The target is a post-transcriptional regulator from Caldibacillus debilis, or possibly one domain of it. Its binding site is a mostly helical surface that mixes charged and hydrophobic side chains, and our starting design is a 76-residue minibinder that lays two helices across it.

Target sequence: MDHPYDIYREEVKEALRCKLDEFALLDFTEVTEDDLWEMLTKKRWKKPQEDIHIYQIVSDIMSVKPSDMMNFISALEMTAENLFSEENQKELRELLK

Starting binder: SEEREELKRRIIRVALALLGSAPSISRRAAKRMGEDPADVYKAAVKELIDILKDAENGDLESALEKLEEFIERFLN

Predicted starting complex, target first:
């Protein structure tokens, strides 16, 4: 599913890199550019503006805190863990019968 | 005008490029200034966003003034 701000992603790439470098200085190195963009599009920009400006997108990127990413990543891991549990249960039943 | 639009695009490109280097720029400037690198970094990022805002609002003279001040303060 595409987000309306995806057309700006390449233009604001330096801001994304700056934020990731900032995280790296804090030893928060598990975050990829894709993770950051996904968090922004799914959490921050749920209701995108029609007349968005580059400076607003950059401001939003630079305002992301490690806790925002940790909360987002934790939610993804819980979802993946639930799906993995279901698949593992199916596979165990197949193996144990 | 055509020349104003080109100037606007150049200001935005330069500000974005500087933002990509803000961590290294801020470390070097903080050493020179005798200040906390985190404080210098916050100031640099804020100024670059303000430059982008001025440029996108068509306030190119203000954006250029801020860009010149940024260069003198952080890149000197």
């Amino acid at each position: 599913m595409d987000h309306p701000y995806d057309i700006y992603r390449e233009e604001v790439k330096e801001a994304l890199r700056c934020k990731l470098d900032e995280f790296a200085l804090l030893d928060f190195t598990e975050v990829t550019e894709d993770d950051l963009w996904e968090m922004l599009t799914k959490k921050r920009w749920k209701k995108p503006q029609e007349d968005i400006h580059i400076y607003q997108i950059v401001s939003d990127i630079m305002s992301v805190k490690p806790s925002d990413m940790m909360n987002f990543i934790s939610a993804l891991e819980m979802t993946a863990e639930n799906l993995f549990s279901e698949e593992n249960q199916k596979e165990l039943r197949e193996l144990l019968k | 005008s055509e020349e104003r639009e080109e100037l606007k695009r150049r200001i935005i490109r330069v500000a974005l490029a500087l933002l990509g280097s803000a961590p290294s720029i801020s470390r070097r400037a903080a050493k020179r200034m005798g200040e906390d690198p985190a404080d210098v970094y916050k100031a640099a990022v804020k100024e670059l966003i303000d430059i982008l805002k001025d440029a996108e609002n068509g306030d190119l003279e203000s954006a250029l003034e801020k860009l010149e001040e940024f260069i003198e303060r952080f890149l000197n």

One stretch of the target's site runs from E11 to L25, the other from H53 to M62. Binder helix 1 sits mainly against the first, while helix 2 reaches from the target's C18 and E22 along the second.

Every structure and verdict here comes from computational prediction, and no affinity has been measured. Each mutant is built on the best design so far, the incumbent, and compared with it.

Is the K53Y+E56V mutant predicted to bind the target worse?

Result: Yes, far worse in the prediction. On the starting binder's helix 2, K53 rests against target Y55, while E56 touches target H53, I54 and Y55 and hydrogen-bonds to the backbone of the last two. The mutant cannot be placed reliably. Valine's side chain cannot make those bonds, a plausible cause, though K53Y may contribute.

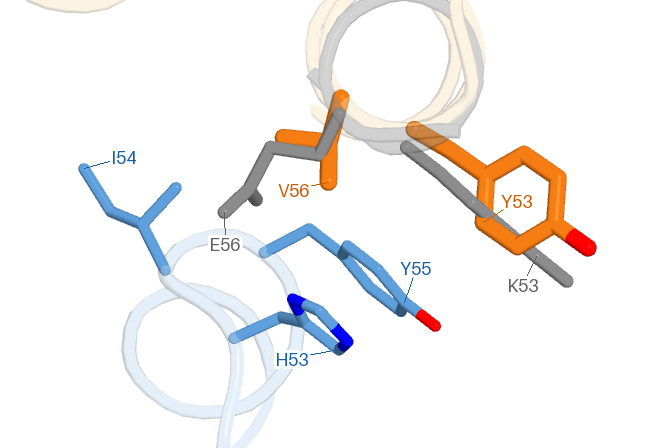
E56V and K53Y beside target H53, I54 and Y55, with old side chains in gray, new ones in orange and target residues in blue. Only one of the repeated predictions is pictured each time, with dashes for its possible hydrogen bonds; the text goes by what most predictions agree on, which may be fewer bonds.

Could G20E+L52I give the binder a tighter hold on the target?

Result: Yes, a much tighter predicted hold. On helix 1, G20 only grazes the target, whereas glutamate packs against target E14 and R17 and forms a salt bridge with R17, despite E14's like charge. Binder R13 also gains a salt bridge to target E14 and a hydrogen bond to the E11 backbone. On helix 2, I52 keeps target Y55 but loses V58. The new charge pairs probably drive the gain, and this mutant becomes the incumbent.

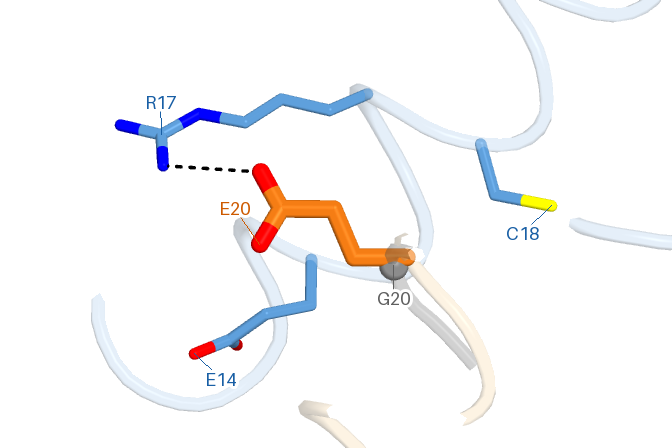
G20E with target E14, R17 and C18.

After R27V+K53W, does the binder attach better than before?

Result: No, it is predicted to attach far less well. R27, on helix 1, only brushes target L25, and binder K53 lies against target Y55. No convincing complex emerges afterward. Tryptophan may fit poorly where flexible lysine sits, but the two substitutions cannot be separated.

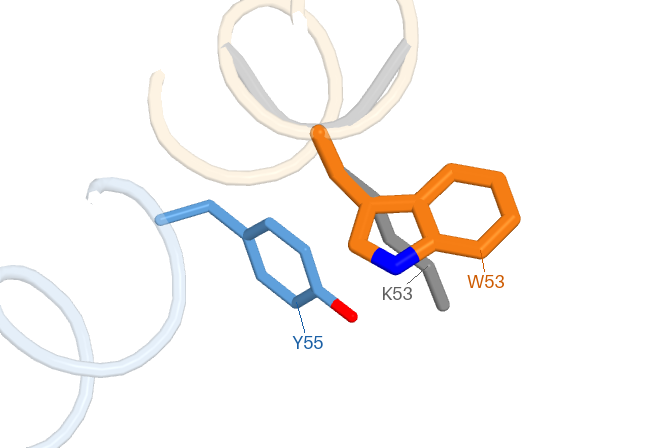
K53W near target Y55, overlaid on the earlier design's pose.

Does S24K+N57F hurt binding?

Result: No, it helps predicted binding. Binder position 24 makes no lasting contact as serine or lysine. N57, on helix 2, makes none either, but phenylalanine there packs against target H53 and Y55. A ring meeting two other rings is the likelier explanation, and both substitutions join the incumbent.

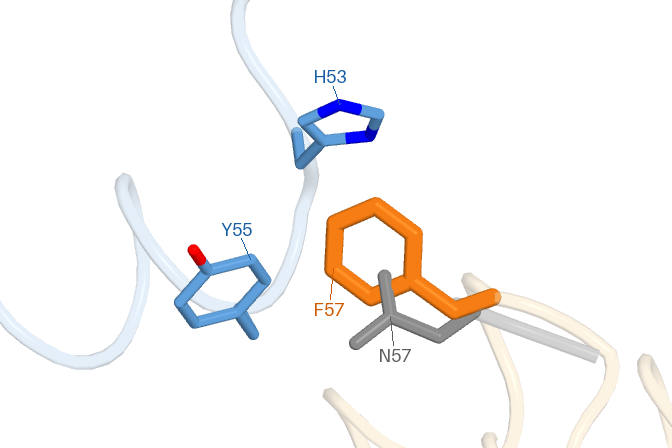
N57F with target H53 and Y55.

Is the L16Y+K53Y mutant expected to bind worse?

Result: Yes, predicted binding is far worse. In the incumbent, L16 on helix 1 leans on target E14, and K53 on target Y55. With two tyrosines, the binder finds no dependable placement. Their bulk may be hard to accommodate, though either could be responsible.

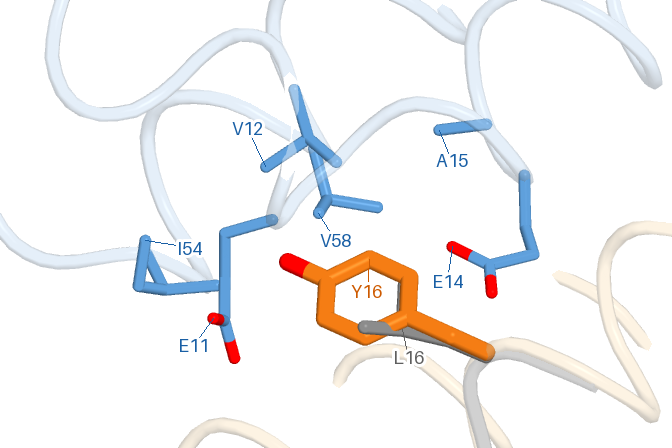
L16Y overlaid on the earlier pose, among target residues including E14, I54 and V58.

Could I49F+K53M tighten the hold?

Result: No, the modelled hold is much looser. I49, on helix 2, nestles against target V58, S59 and M62, with binder K53 against target Y55. The mutant has no trustworthy pose. Phenylalanine may be too large for that mostly hydrophobic patch, although the lysine is lost too.

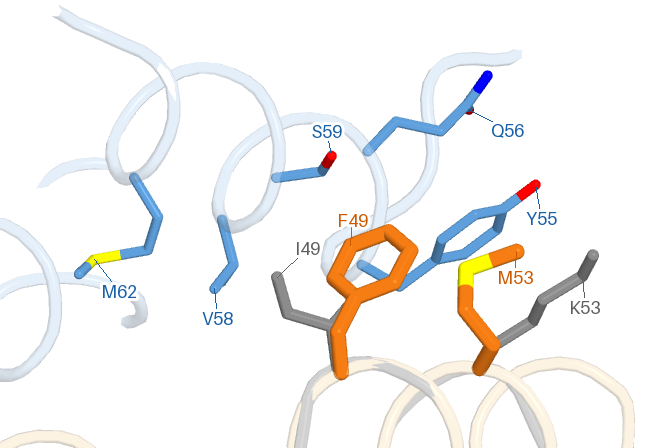
I49F and K53M overlaid on the earlier pose, near target Y55, V58, S59 and M62.

Does the binder attach better with E20G+F57H?

Result: No, computed attachment is far weaker. Returning binder position 20 to glycine removes the salt bridge to target R17, while histidine at 57 keeps target Y55 but loses H53. Both losses could matter, and small packing gains elsewhere apparently fail to cover them.

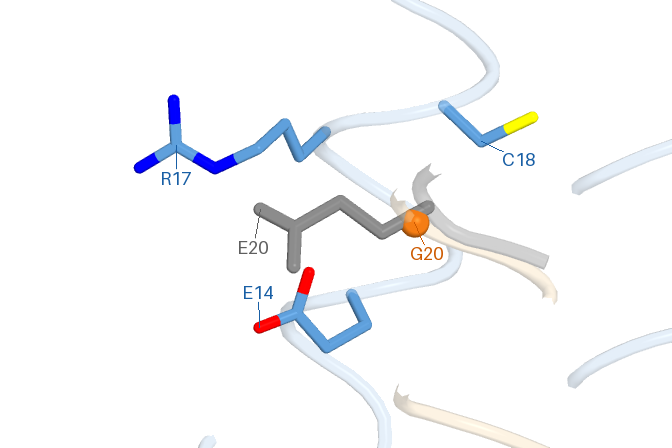
E20G with target E14, R17 and C18.

Does I52L+F57N hurt binding?

Result: No, predicted binding is essentially unchanged, and the incumbent stays. In this comparison, either side chain at binder position 52 reaches target Y55 and V58. N57 gives up the ring's packing and only skims target Y55, while binder E56 regains packing there. So F57 seems dispensable, at least alongside L52, and G20E looks more clearly like the source of the earlier large gain.

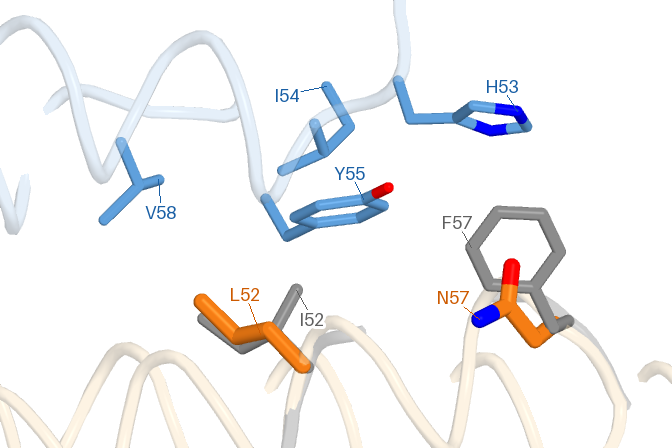
I52L and F57N with target H53, I54, Y55 and V58.

Should we expect E20N+Y41K to bind worse?

Result: Yes, far worse by prediction. Neutral asparagine cannot replace binder E20's salt bridge to target R17. On helix 2, Y41 packs against target C18 and E22 and hydrogen-bonds to E22. Lysine might seem a natural partner for that glutamate, but no reliable complex appears, perhaps because the ring's packing or the salt bridge is needed.

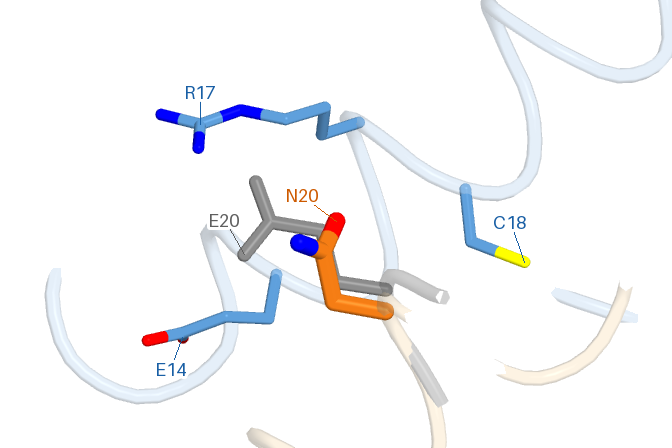
E20N with target E14, R17 and C18.

Could R27L+F57L give a tighter hold?

Result: No, a much looser one is predicted. Binder position 27 loses its faint touch on target L25, and L57 keeps target Y55 but not H53, which now hydrogen-bonds to binder E56. These modest shifts do not explain so large a drop, especially since asparagine is tolerated at 57 alongside L52.

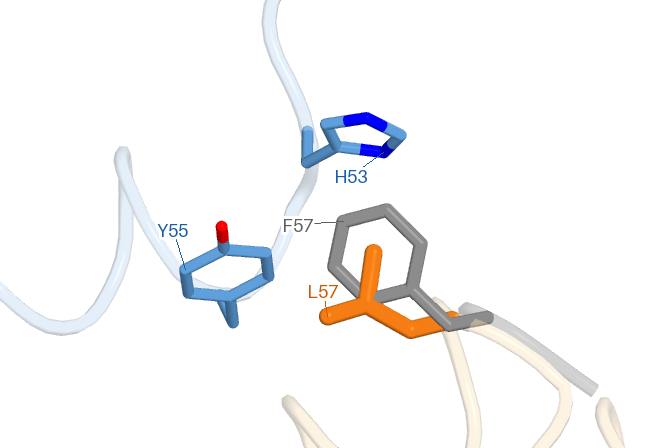
F57L with target H53 and Y55.

After L16N+E56T+F57S, is attachment any better?

Result: No, the binder is expected to attach far less well, and its position becomes uncertain. Small polar residues replace binder L16, which contacts target E14, and F57, which contacts target H53 and Y55. Threonine is also probably too short to reproduce binder E56's hydrogen bonds to the target backbone. The blame cannot be divided.

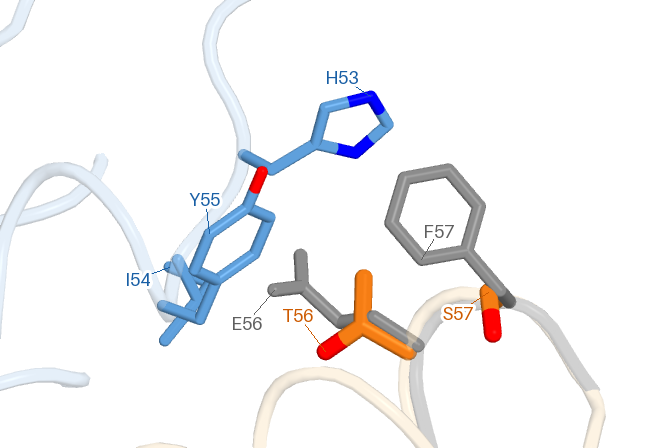
E56T and F57S overlaid on the earlier pose, beside target H53, I54 and Y55.

Does A17E+P23I+R28K hurt binding?

Result: No, modelled binding improves. All three sit on helix 1. P23 touches target C18, whereas isoleucine reaches target D21, E22 and L25. Binder position 17 still only grazes target E14, and 28 still has no steady contact. Broader packing, perhaps with a more regular helix once proline is gone, is the likeliest reason. All three substitutions pass into the incumbent.

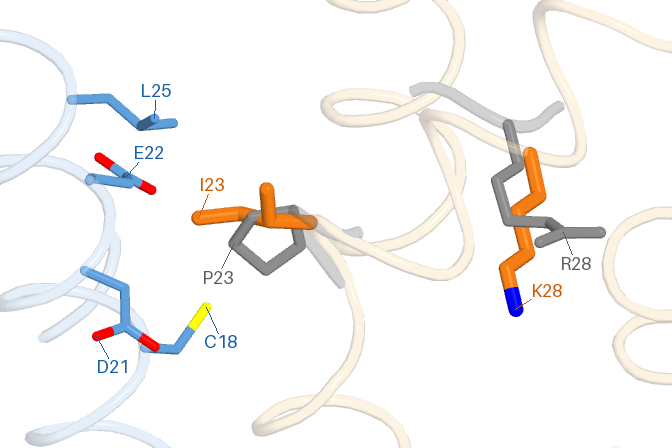
P23I and R28K with target C18, D21, E22 and L25.

Is E20H+Y41N+V45L predicted to bind worse?

Result: Yes, the prediction is far worse. Binder H20 hydrogen-bonds to target E14 but has no salt bridge to R17, and binder R13 loses its polar links. N41 drops tyrosine's contacts with target C18 and E22, while position 45 on helix 2 touches target M62 either way. The lost contacts point toward the first two substitutions.

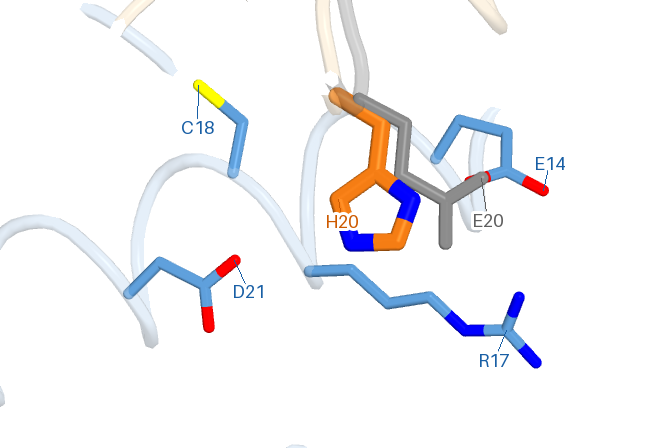
E20H with target E14, R17, C18 and D21.

Could L19V+Y41N+E56K strengthen the hold?

Result: No, the computed hold is far looser, with no credible docking. On helix 1, L19 spans target A15, C18 and M62, a long reach for valine. The binder also loses Y41's ring, and lysine at 56 cannot accept hydrogen bonds as glutamate can. Three anchors are probably disturbed together.

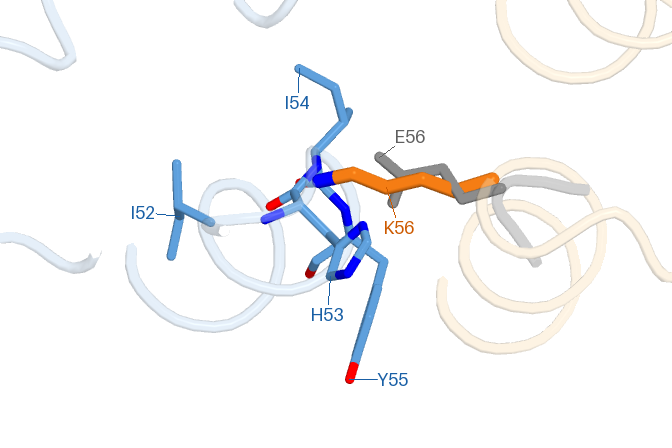
E56K overlaid on the earlier pose, beside target H53, I54 and Y55.

With L16F+E17K+L19V, does the binder attach better?

Result: No, it attaches far less well in the model. Binder F16 adds contacts with target V12, I54 and V58, but V19 keeps only target A15, and K17 finds no steady partner. Binder R13 loses its bonds to target E11 and E14. Extra hydrophobic contact apparently cannot offset disruption next door.

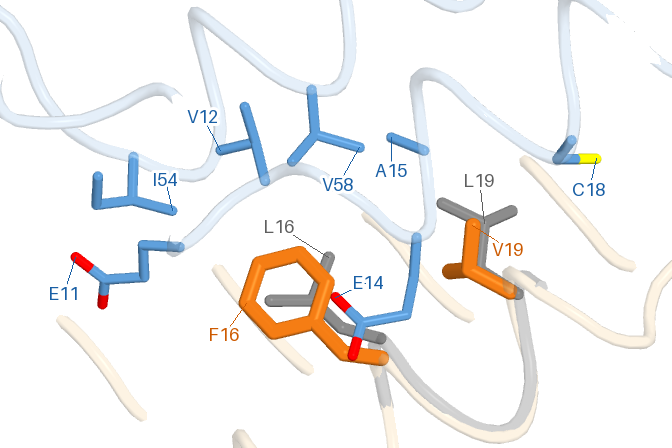
L16F and L19V among target residues including V12, A15, C18, I54 and V58.

Does R13K+L19I+E56W hurt binding?

Result: Yes, it hurts predicted binding badly. Binder K13 keeps the salt bridge to target E14 but loses the E11 backbone bond, and I19 no longer reaches target M62. W56 packs against target H53, I54 and Y55 and hydrogen-bonds to H53, yet lacks glutamate's backbone bonds. Even conservative swaps can shed specific contacts, and these losses may add up.

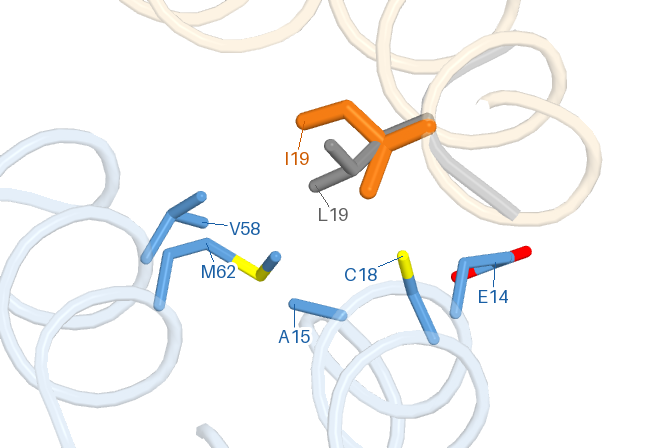
L19I with target A15, C18 and M62 among its neighbors.

Is L19Y+E20D expected to bind worse?

Result: No, about equally by prediction, so the incumbent stays. Binder Y19 keeps target A15, C18 and M62 and adds E14 and V58. The shorter D20 still forms a salt bridge with target R17. Preserving both the reach and the charge probably explains the tolerance.

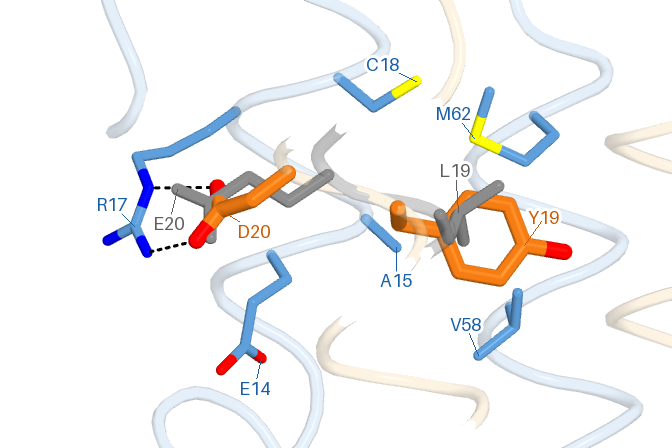
L19Y and E20D with target E14, A15, R17, C18, V58 and M62.

Could K53M+E56H make the hold tighter?

Result: No, the predicted hold is much looser. Binder M53 still rests against target Y55. H56 hydrogen-bonds to target H53 instead of the I54 and Y55 backbone, and binder F57 slips off H53. As with tryptophan, a bond to that histidine seems a poor replacement for the backbone pair.

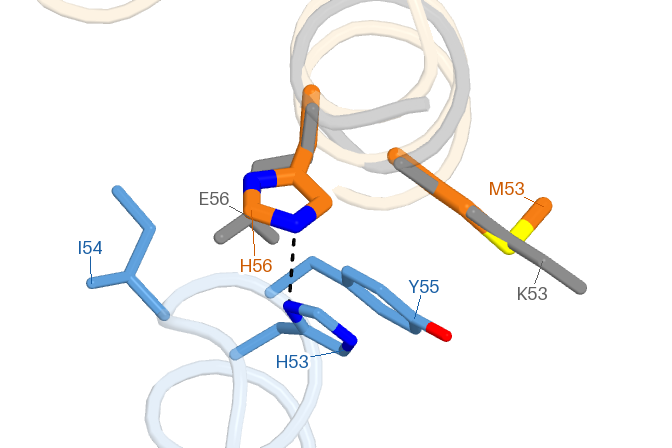
E56H and K53M with target H53, I54 and Y55.

After I49T+E56W, does the binder attach better than before?

Result: No, modelled attachment is far poorer, without a well-defined complex. Threonine puts a smaller, polar side chain where binder I49 meets target V58 and S59, and tryptophan removes the carboxylate that bonds to the target backbone. Either could be costly.

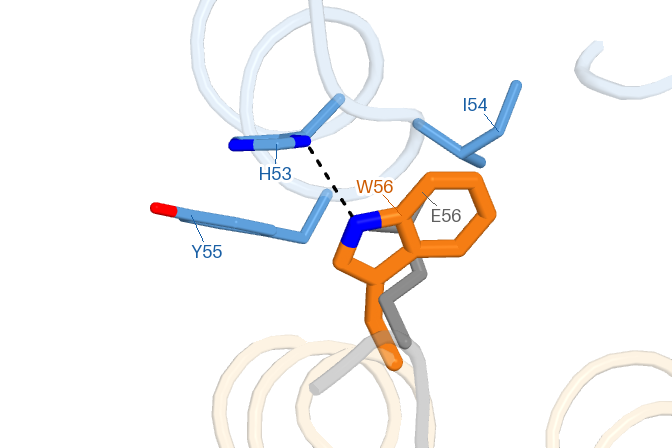
E56W with target H53, I54 and Y55.

The best design overall is the incumbent carrying A17E+G20E+P23I+S24K+R28K+L52I+N57F. Its interface is confidently modelled, and it is predicted to bind far better than the start.

Final binder: SEEREELKRRIIRVALELLESAIKISRKAAKRMGEDPADVYKAAVKELIDIIKDAEFGDLESALEKLEEFIERFLN

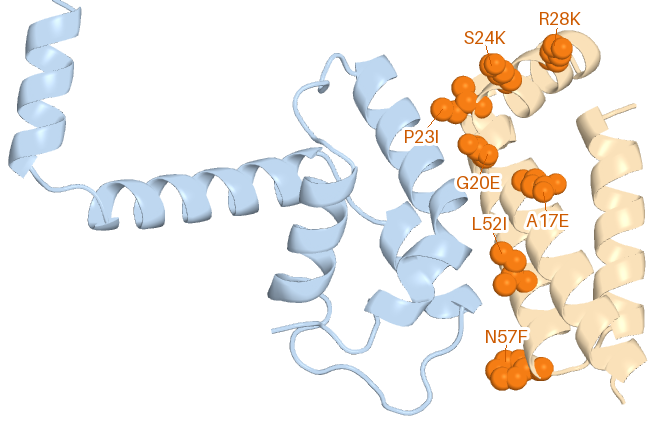
The final complex, with the target in pale blue, the binder in pale orange and side chains that differ from the start as orange spheres.

So what does this target want? Every mutant changes several residues, so preferences at single positions are inferences. On binder helix 1, the predictions favor an acidic residue at 20 facing target R17, and arginine at 13 to engage target E14 and the E11 backbone. They favor a side chain at 19 that spans target A15, C18 and M62, as leucine and tyrosine do, along with leucine at 16 and isoleucine at 23, the latter against target D21, E22 and L25.

On helix 2, they favor tyrosine at 41 against target C18 and E22, and aliphatic residues at 45, 49 and 52 over target M62, V58 and Y55. Glutamate at 56 appears to anchor the binder to the backbone of target I54 and Y55, with binder K53 alongside and a useful but apparently optional phenylalanine at 57.

The predictions argue against removing the binder's charge at 20, shortening its reach at 19, or replacing Y41, I49, K53 or E56. Binder R27 also merits caution: both mutants that replace it fare far worse, although its slight contact does not explain why.